The target is the plasmid stabilization system protein from Bacteroidota.

Target sequence: MKIVWTKKARERFGEILEYIELKFGSTARRSFITKTKAFTRLLYEFPEIGTLEIPEKKIRGFQITKQTRVFYRLKNDQIILLTFFDSRQDPQKKPQ

Starting minibinder: QEPTLASLFALARFFGPPPRDYFLTYARKHAKELKKRGGSPEEERELAEKLARLMAKLDELLFN

The predicted pose of the binder on its target:
């Protein structure tokens, strides 16, 4: 299997790295990169490890840190990273 | 020591929730599937070795 990054996944990953470096410094940024690499190594052997979050779209999620969840799909012998979501940055919670 | 299914399920109890939950969900599914098809001792050993690798990777990633 091959891991492929969508444009959205690359953009969100970069945004999270910038946020982490700004708030917590370069050591934290490097740690997050290391955890993401460890996650990709895990996926190569265990592609079904993520929780099936949206079954009809075959979208799985995995919590790579306490704050960051990655979403991915398995298709055509590929592992497709769809996006990253960080709870500290997420604007999804609208004012109520 | 060589891992067994029983020893790996026992060791999973010492993980915190995220690595434990990911491990147990995967391990229970595959152990159940193996039992349903009457898996051989070699198949059981192969699953245990695979689960030991999973445990190590989850520990590296989620529980240092």
């Amino acid at each position: 299997m091959k891991i492929v990054w969508t444009k959205k996944a690359r953009e969100r990953f970069g945004e999270i790295l910038e946020y982490i470096e700004l708030k917590f410094g370069s050591t934290a940024r490097r740690s997050f990169i290391t955890k993401t690499k460890a996650f990709t190594r895990l996926l190569y052997e265990f592609p079904e490890i993520g929780t099936l979050e949206i079954p009809e779209k075959k979208i799985r999620g995995f919590q790579i840190t306490k704050q960051t969840r990655v979403f991915y799909r398995l298709k055509n012998d590929q592992i497709i990273l769809l996006t990253f979501f960080d709870s500290r940055q997420d604007p999804q919670k609208k004012p109520q | 020591q060589e891992p067994t299914l029983a020893s790996l399920f026992a060791l999973a109890r010492f993980f915190g929730p995220p690595p434990r939950d990911y491990f147990l969900t995967y391990a229970r599914k595959h152990a159940k599937e193996l039992k349903k098809r009457g898996g051989s001792p070699e198949e059981e050993r192969e699953l245990a070795e695979k689960l030991a690798r999973l445990m190590a990777k989850l520990d590296e990633l989620l529980f240092n």

All structures and effects on binding described here are computed, not measured by experiment.

## Mutant 1: Y22A, K57V, L62Y

Predicted binding after Y22A, K57V and L62Y is greatly reduced, and the starting sequence remains the working design. Binder Y22, on helix 2, ordinarily lies against target I49 and F62 and hydrogen-bonds to the backbone of Q63. On helix 3, K57 covers target L42 and F46, while L62 meets target F62. The mutant cannot be placed reliably; losing the Y22 ring is a plausible cause, but no edit is isolated.

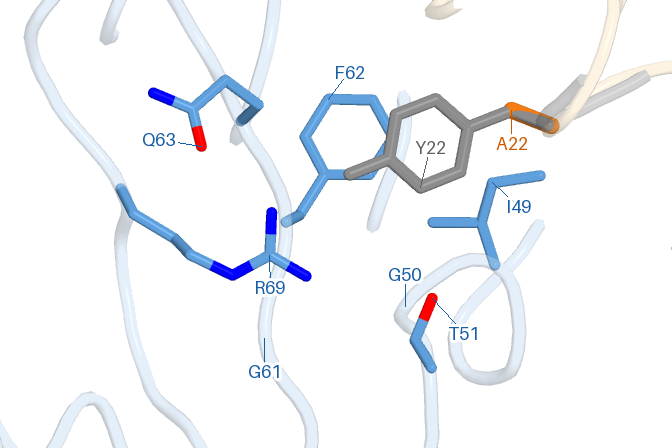
Y22A near target I49, F62 and Q63, with the old side chain gray, the new one orange and target residues blue. These views use one predicted model apiece and draw its polar contacts as dashes; a bond that most other predictions lack is treated as absent in the text.

## Mutant 2: K50Q, L54I, L61E

The K50Q, L54I, L61E mutant is modelled as a far weaker binder than the working design. Originally K50 touches target F46, L54 rests on target F46 and I49, and L61 nestles among target K35, A38, F39 and F62. No dependable complex emerges. Burying a charge at position 61 is probably costly, though the other edits may contribute.

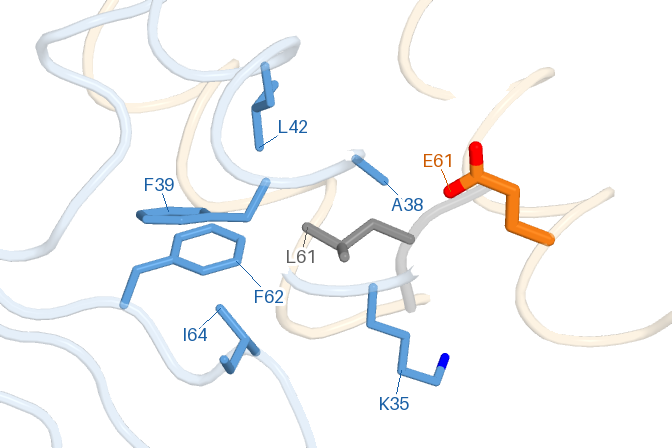
L61E overlaid on the earlier pose, among target K35, A38, F39 and F62.

## Mutant 3: L62Y

According to the prediction, the L62Y mutant binds far better, and it becomes the working design. Tyrosine keeps leucine's contact with target F62 and adds a hydrogen bond to the target Q63 backbone, which likely explains the gain. Binder K57 also acquires a salt bridge to target E45, and binder E60 settles against target A38. Mutant 1's loss therefore points to Y22A, K57V or both.

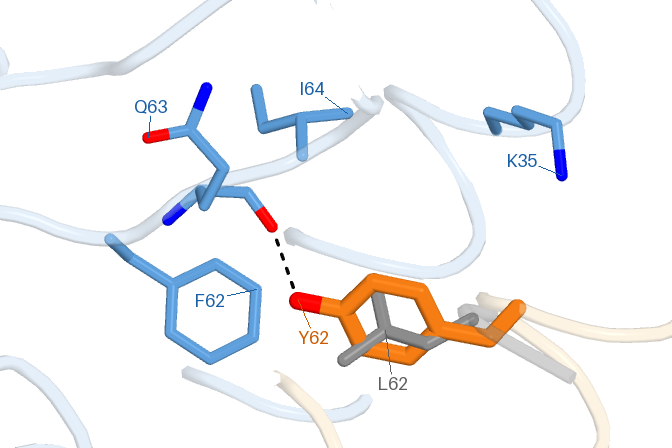
L62Y beside target F62, Q63 and I64.

## Mutant 4: Y22L, L54M, K57R

After Y22L, L54M and K57R, computed binding falls sharply, and the edits are dropped. L22 still meets target I49 and F62 but cannot hydrogen-bond to Q63. M54 keeps target F46 but loses I49; R57 retains the bridge to target E45 while shifting from F46 toward R41. Binder Y26, K29 and Y62 also lose contacts, although L58 gains one, suggesting a broadly disturbed fit.

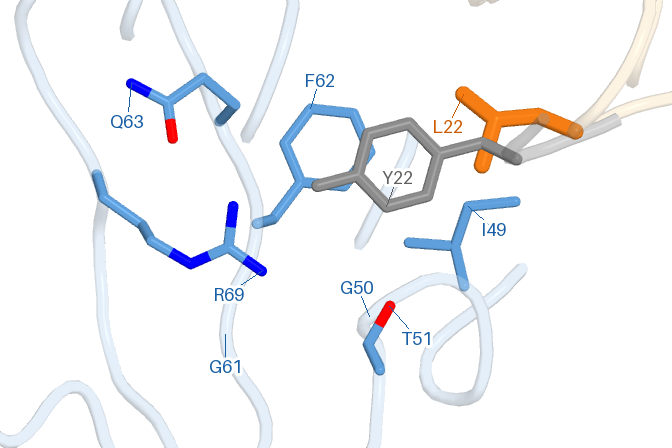
Y22L near target I49, F62 and Q63.

## Mutant 5: H30A

The H30A mutant is predicted to be about equivalent to the working design, which keeps H30. Neither residue at this helix 2 position holds a steady contact with the target, so removing the ring presumably costs little.

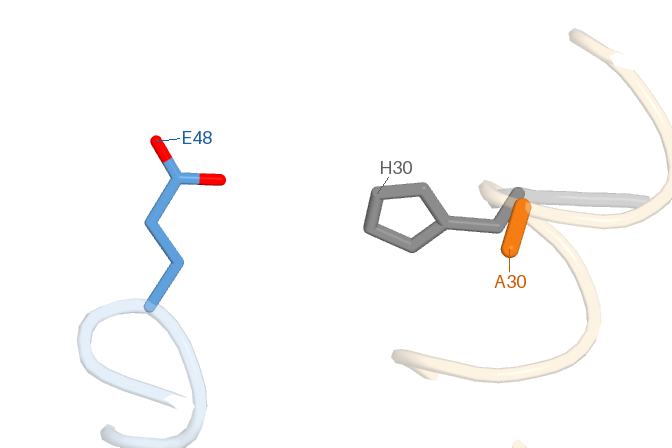
H30A with target E48.

## Mutant 6: K50Y, L61E

The K50Y, L61E mutant is expected to bind far worse and is set aside. The contacts of K50 with target F46, and of L61 around target F39, give way to an uncertain arrangement. Glutamate at 61 is shared with mutant 2, strengthening the suspicion that this largely nonpolar pocket disfavors charge.

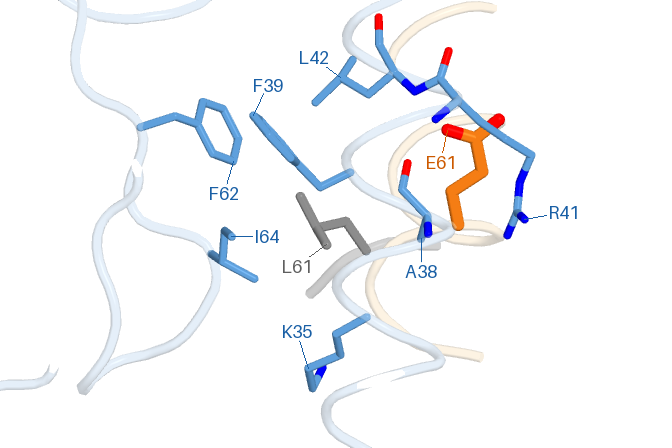
L61E superimposed on the earlier pose, near target A38, F39, L42 and F62.

## Mutant 7: L54Q, E60K

Modelled binding after L54Q and E60K is much reduced, and neither edit is kept. Glutamine puts a polar amide where leucine covered target F46 and I49. Lysine replaces the acid that paired with target R41, bringing like charges together. Either could be harmful, but there is no trustworthy structure to distinguish them.

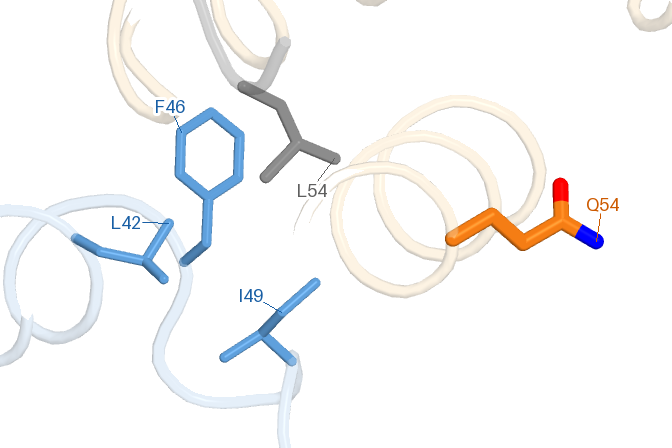
L54Q overlaid on the earlier pose, facing target L42, F46 and I49.

## Mutant 8: L54W, K57E

Set against the working design, the L54W, K57E mutant is a far weaker predicted binder and is discarded. Its position on the target is unresolved. Tryptophan may crowd the space leucine fills beside target F46 and I49, while glutamate would face target E45, formerly lysine's salt-bridge partner, with a repelling charge.

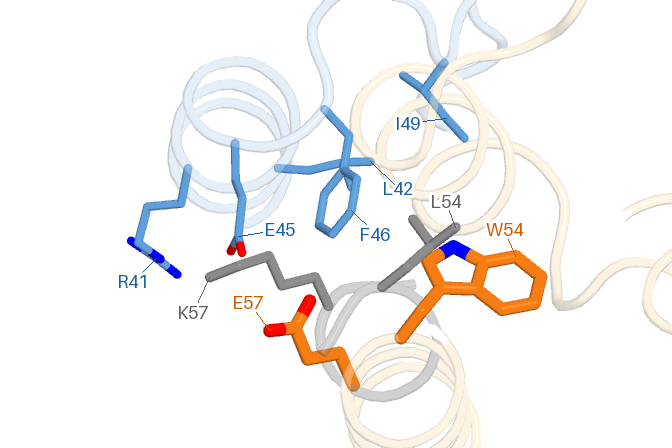
K57E and L54W placed on the earlier pose, near target L42, E45, F46 and I49.

## Mutant 9: L61N

According to the prediction, the L61N mutant binds far worse, so leucine stays. Asparagine still touches target F62 and forms a hydrogen bond to the F39 backbone. However, it gives up packing against target K35, A38 and F39, along with the main-chain hydrogen bond to K35. A new polar bond apparently cannot repay the loss of a well-filled hydrophobic pocket.

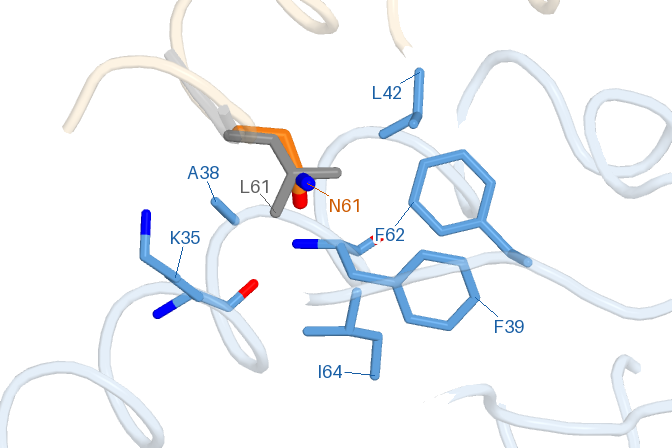
L61N among target K35, A38, F39 and F62.

## Mutant 10: Y26E

Predicted binding drops steeply after Y26E, and the edit is rejected. Y26 reaches from helix 2 to target F46 and I49, sharing that patch with binder L54. The mutant has no reliable placement, probably because a small charged group substitutes poorly for a broad ring on a nonpolar surface.

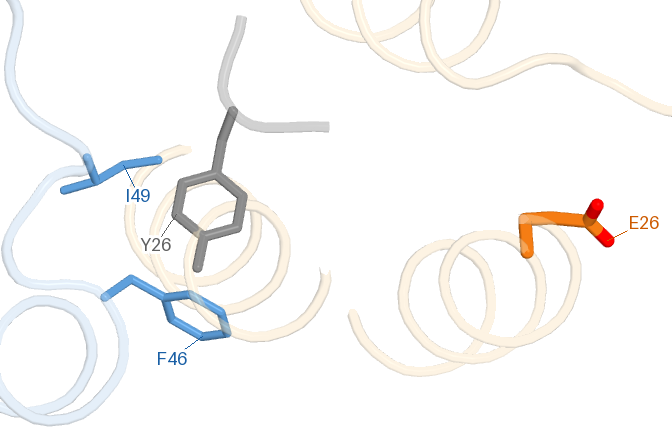
Y26E overlaid on the earlier pose, beside target F46 and I49.

## Mutant 11: Y22F

The Y22F mutant is computed to be a much weaker binder, and tyrosine is retained. Only the hydroxyl is removed, yet the complex is no longer well defined. Phenylalanine could still cover target I49 and F62, so the hydrogen bond to the Q63 backbone appears decisive. Alanine and leucine at this position also lack that hydroxyl.

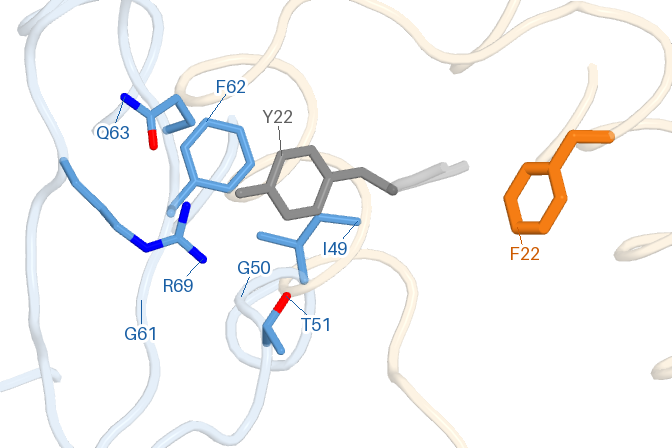
Y22F superimposed on the earlier pose, near target I49, F62 and Q63.

## Mutant 12: F15M, P18S, L61I

The F15M, P18S, L61I mutant is predicted to bind better and becomes the working design. I61 preserves the main-chain bond to target K35 and the packing against A38, F39 and F62, while its side chain trades K35 for L42. Binder positions 15, in a loop, and 18, on helix 2, make no lasting contact before or after, and binder K29 loses its bridge to target E48. Isoleucine may fit the pocket better, but the credit cannot be assigned to one edit.

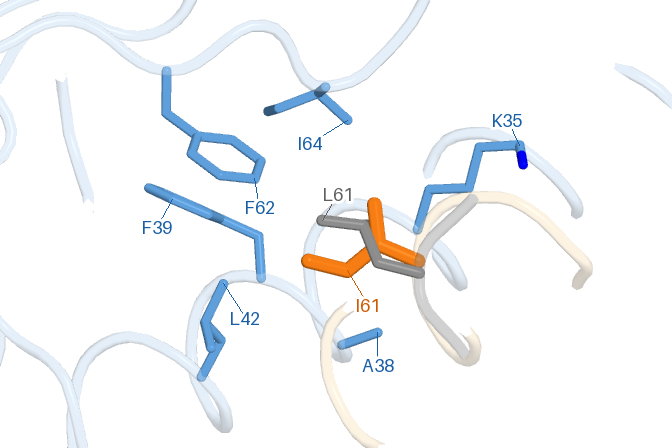
L61I among target A38, F39, L42 and F62.

## Mutant 13: S18V, F63N

Computed binding improves after S18V and F63N, and both edits carry forward. V18 grazes target Q63, where serine made no steady contact. In the binder's tail, N63 gives up phenylalanine's faint touch on target K35. These marginal contacts do not explain the gain.

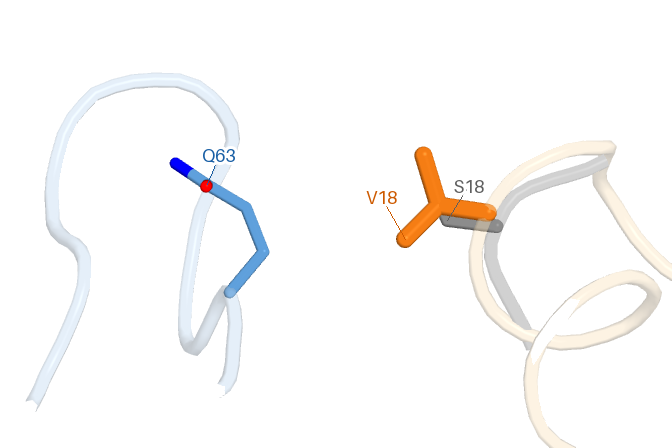
S18V beside target Q63.

## Mutant 14: K29R

The K29R mutant is modelled as roughly equivalent to the working design and is not adopted. K29, on helix 2, again pairs with target E48 in the working design, and arginine makes the same salt bridge. Either positive side chain seems adequate.

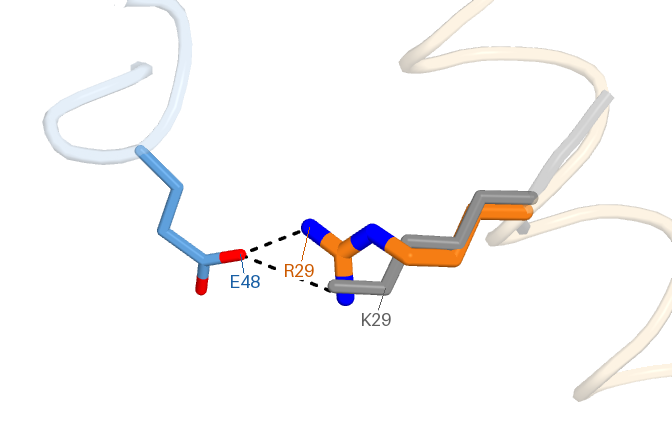
K29R with target E48.

## Mutant 15: H30L, L54Y, L58N

According to the prediction, the H30L, L54Y, L58N mutant binds far worse, leaving the working design unchanged. H30 only brushes target E48, whereas L54 covers target F46 and I49, and L58 meets target F62. With no credible complex to inspect, extra bulk at 54 and polarity at 58 are the likelier causes.

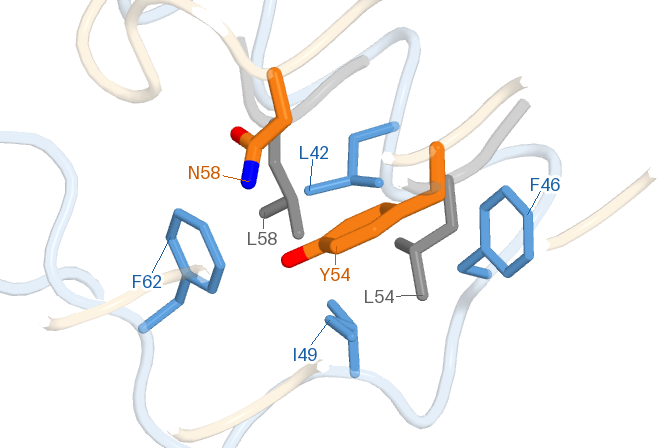
L54Y and L58N placed on the earlier pose, near target L42, F46, I49 and F62.

## Mutant 16: L58V

Predicted binding is reduced after L58V, so leucine remains. Valine at this helix 3 position contacts target L42 instead of F62. Although still hydrophobic, it is apparently too short to reach the aromatic ring.

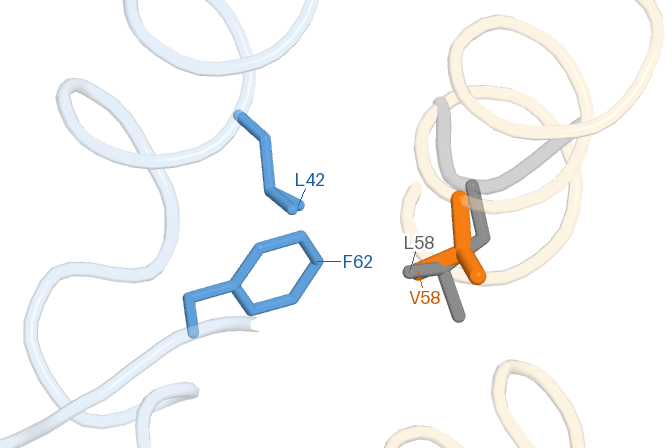
L58V with target L42 and F62.

## Mutant 17: I61M, Y62F

The I61M, Y62F mutant is a weaker predicted binder than the working design and is not kept. M61 stays in the pocket, exchanging target L42 for I64. The binder's new F62 still lies against the target's F62 but loses the bond to the target Q63 backbone, and binder K57 loses its bridge to target E45. This reverses contacts gained in mutant 3 and implicates the hydroxyl, though methionine may share the blame.

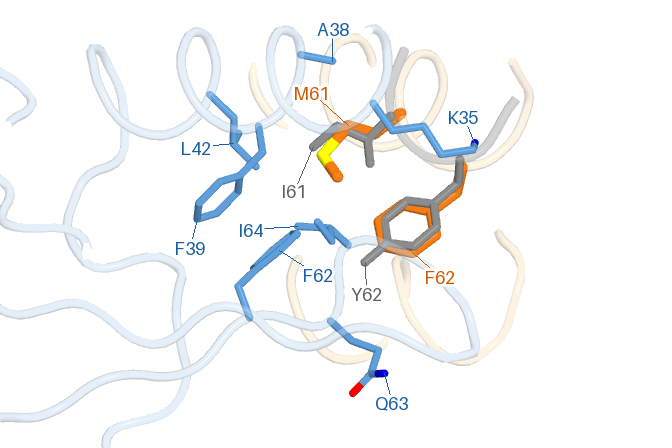
I61M and Y62F near target F39, L42, F62, Q63 and I64.

## The final design and the target's preferences

The best design is mutant 13, predicted to bind far better than the start, with a confidently modelled interface. Its accumulated edits are F15M, P18V, L61I, L62Y and F63N.

Final sequence: QEPTLASLFALARFMGPVPRDYFLTYARKHAKELKKRGGSPEEERELAEKLARLMAKLDEIYNN

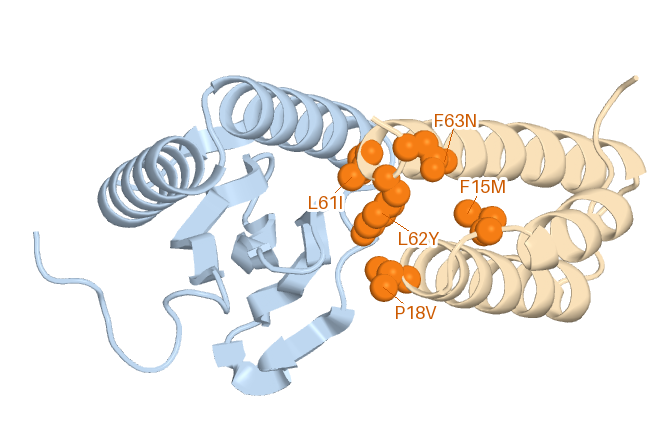
The whole final complex, with the target pale blue, the binder pale orange and side chains that differ from the start as orange spheres.

The predictions favor a binder whose helices 2 and 3 cover the target's nonpolar surface of A38, F39, L42, F46, I49 and F62. Binder Y26, L54 and L58, with isoleucine or leucine at 61, supply that cover. Tyrosine is preferred at binder positions 22 and 62, where each ring rests on target F62 and each hydroxyl can reach the Q63 backbone.

Around this core, the favored charges complement the target: binder R53 and K57 face target E45, binder E60 faces target R41, and lysine or arginine at 29 faces target E48. Binder position 30 tolerates alanine.

The predictions argue against removing either tyrosine hydroxyl, shortening L58, or placing glutamate at 26 or a polar residue at 61. Replacing L54 and reversing the charge at 57 or 60 also look unfavorable, although those edits appear only in combination with others.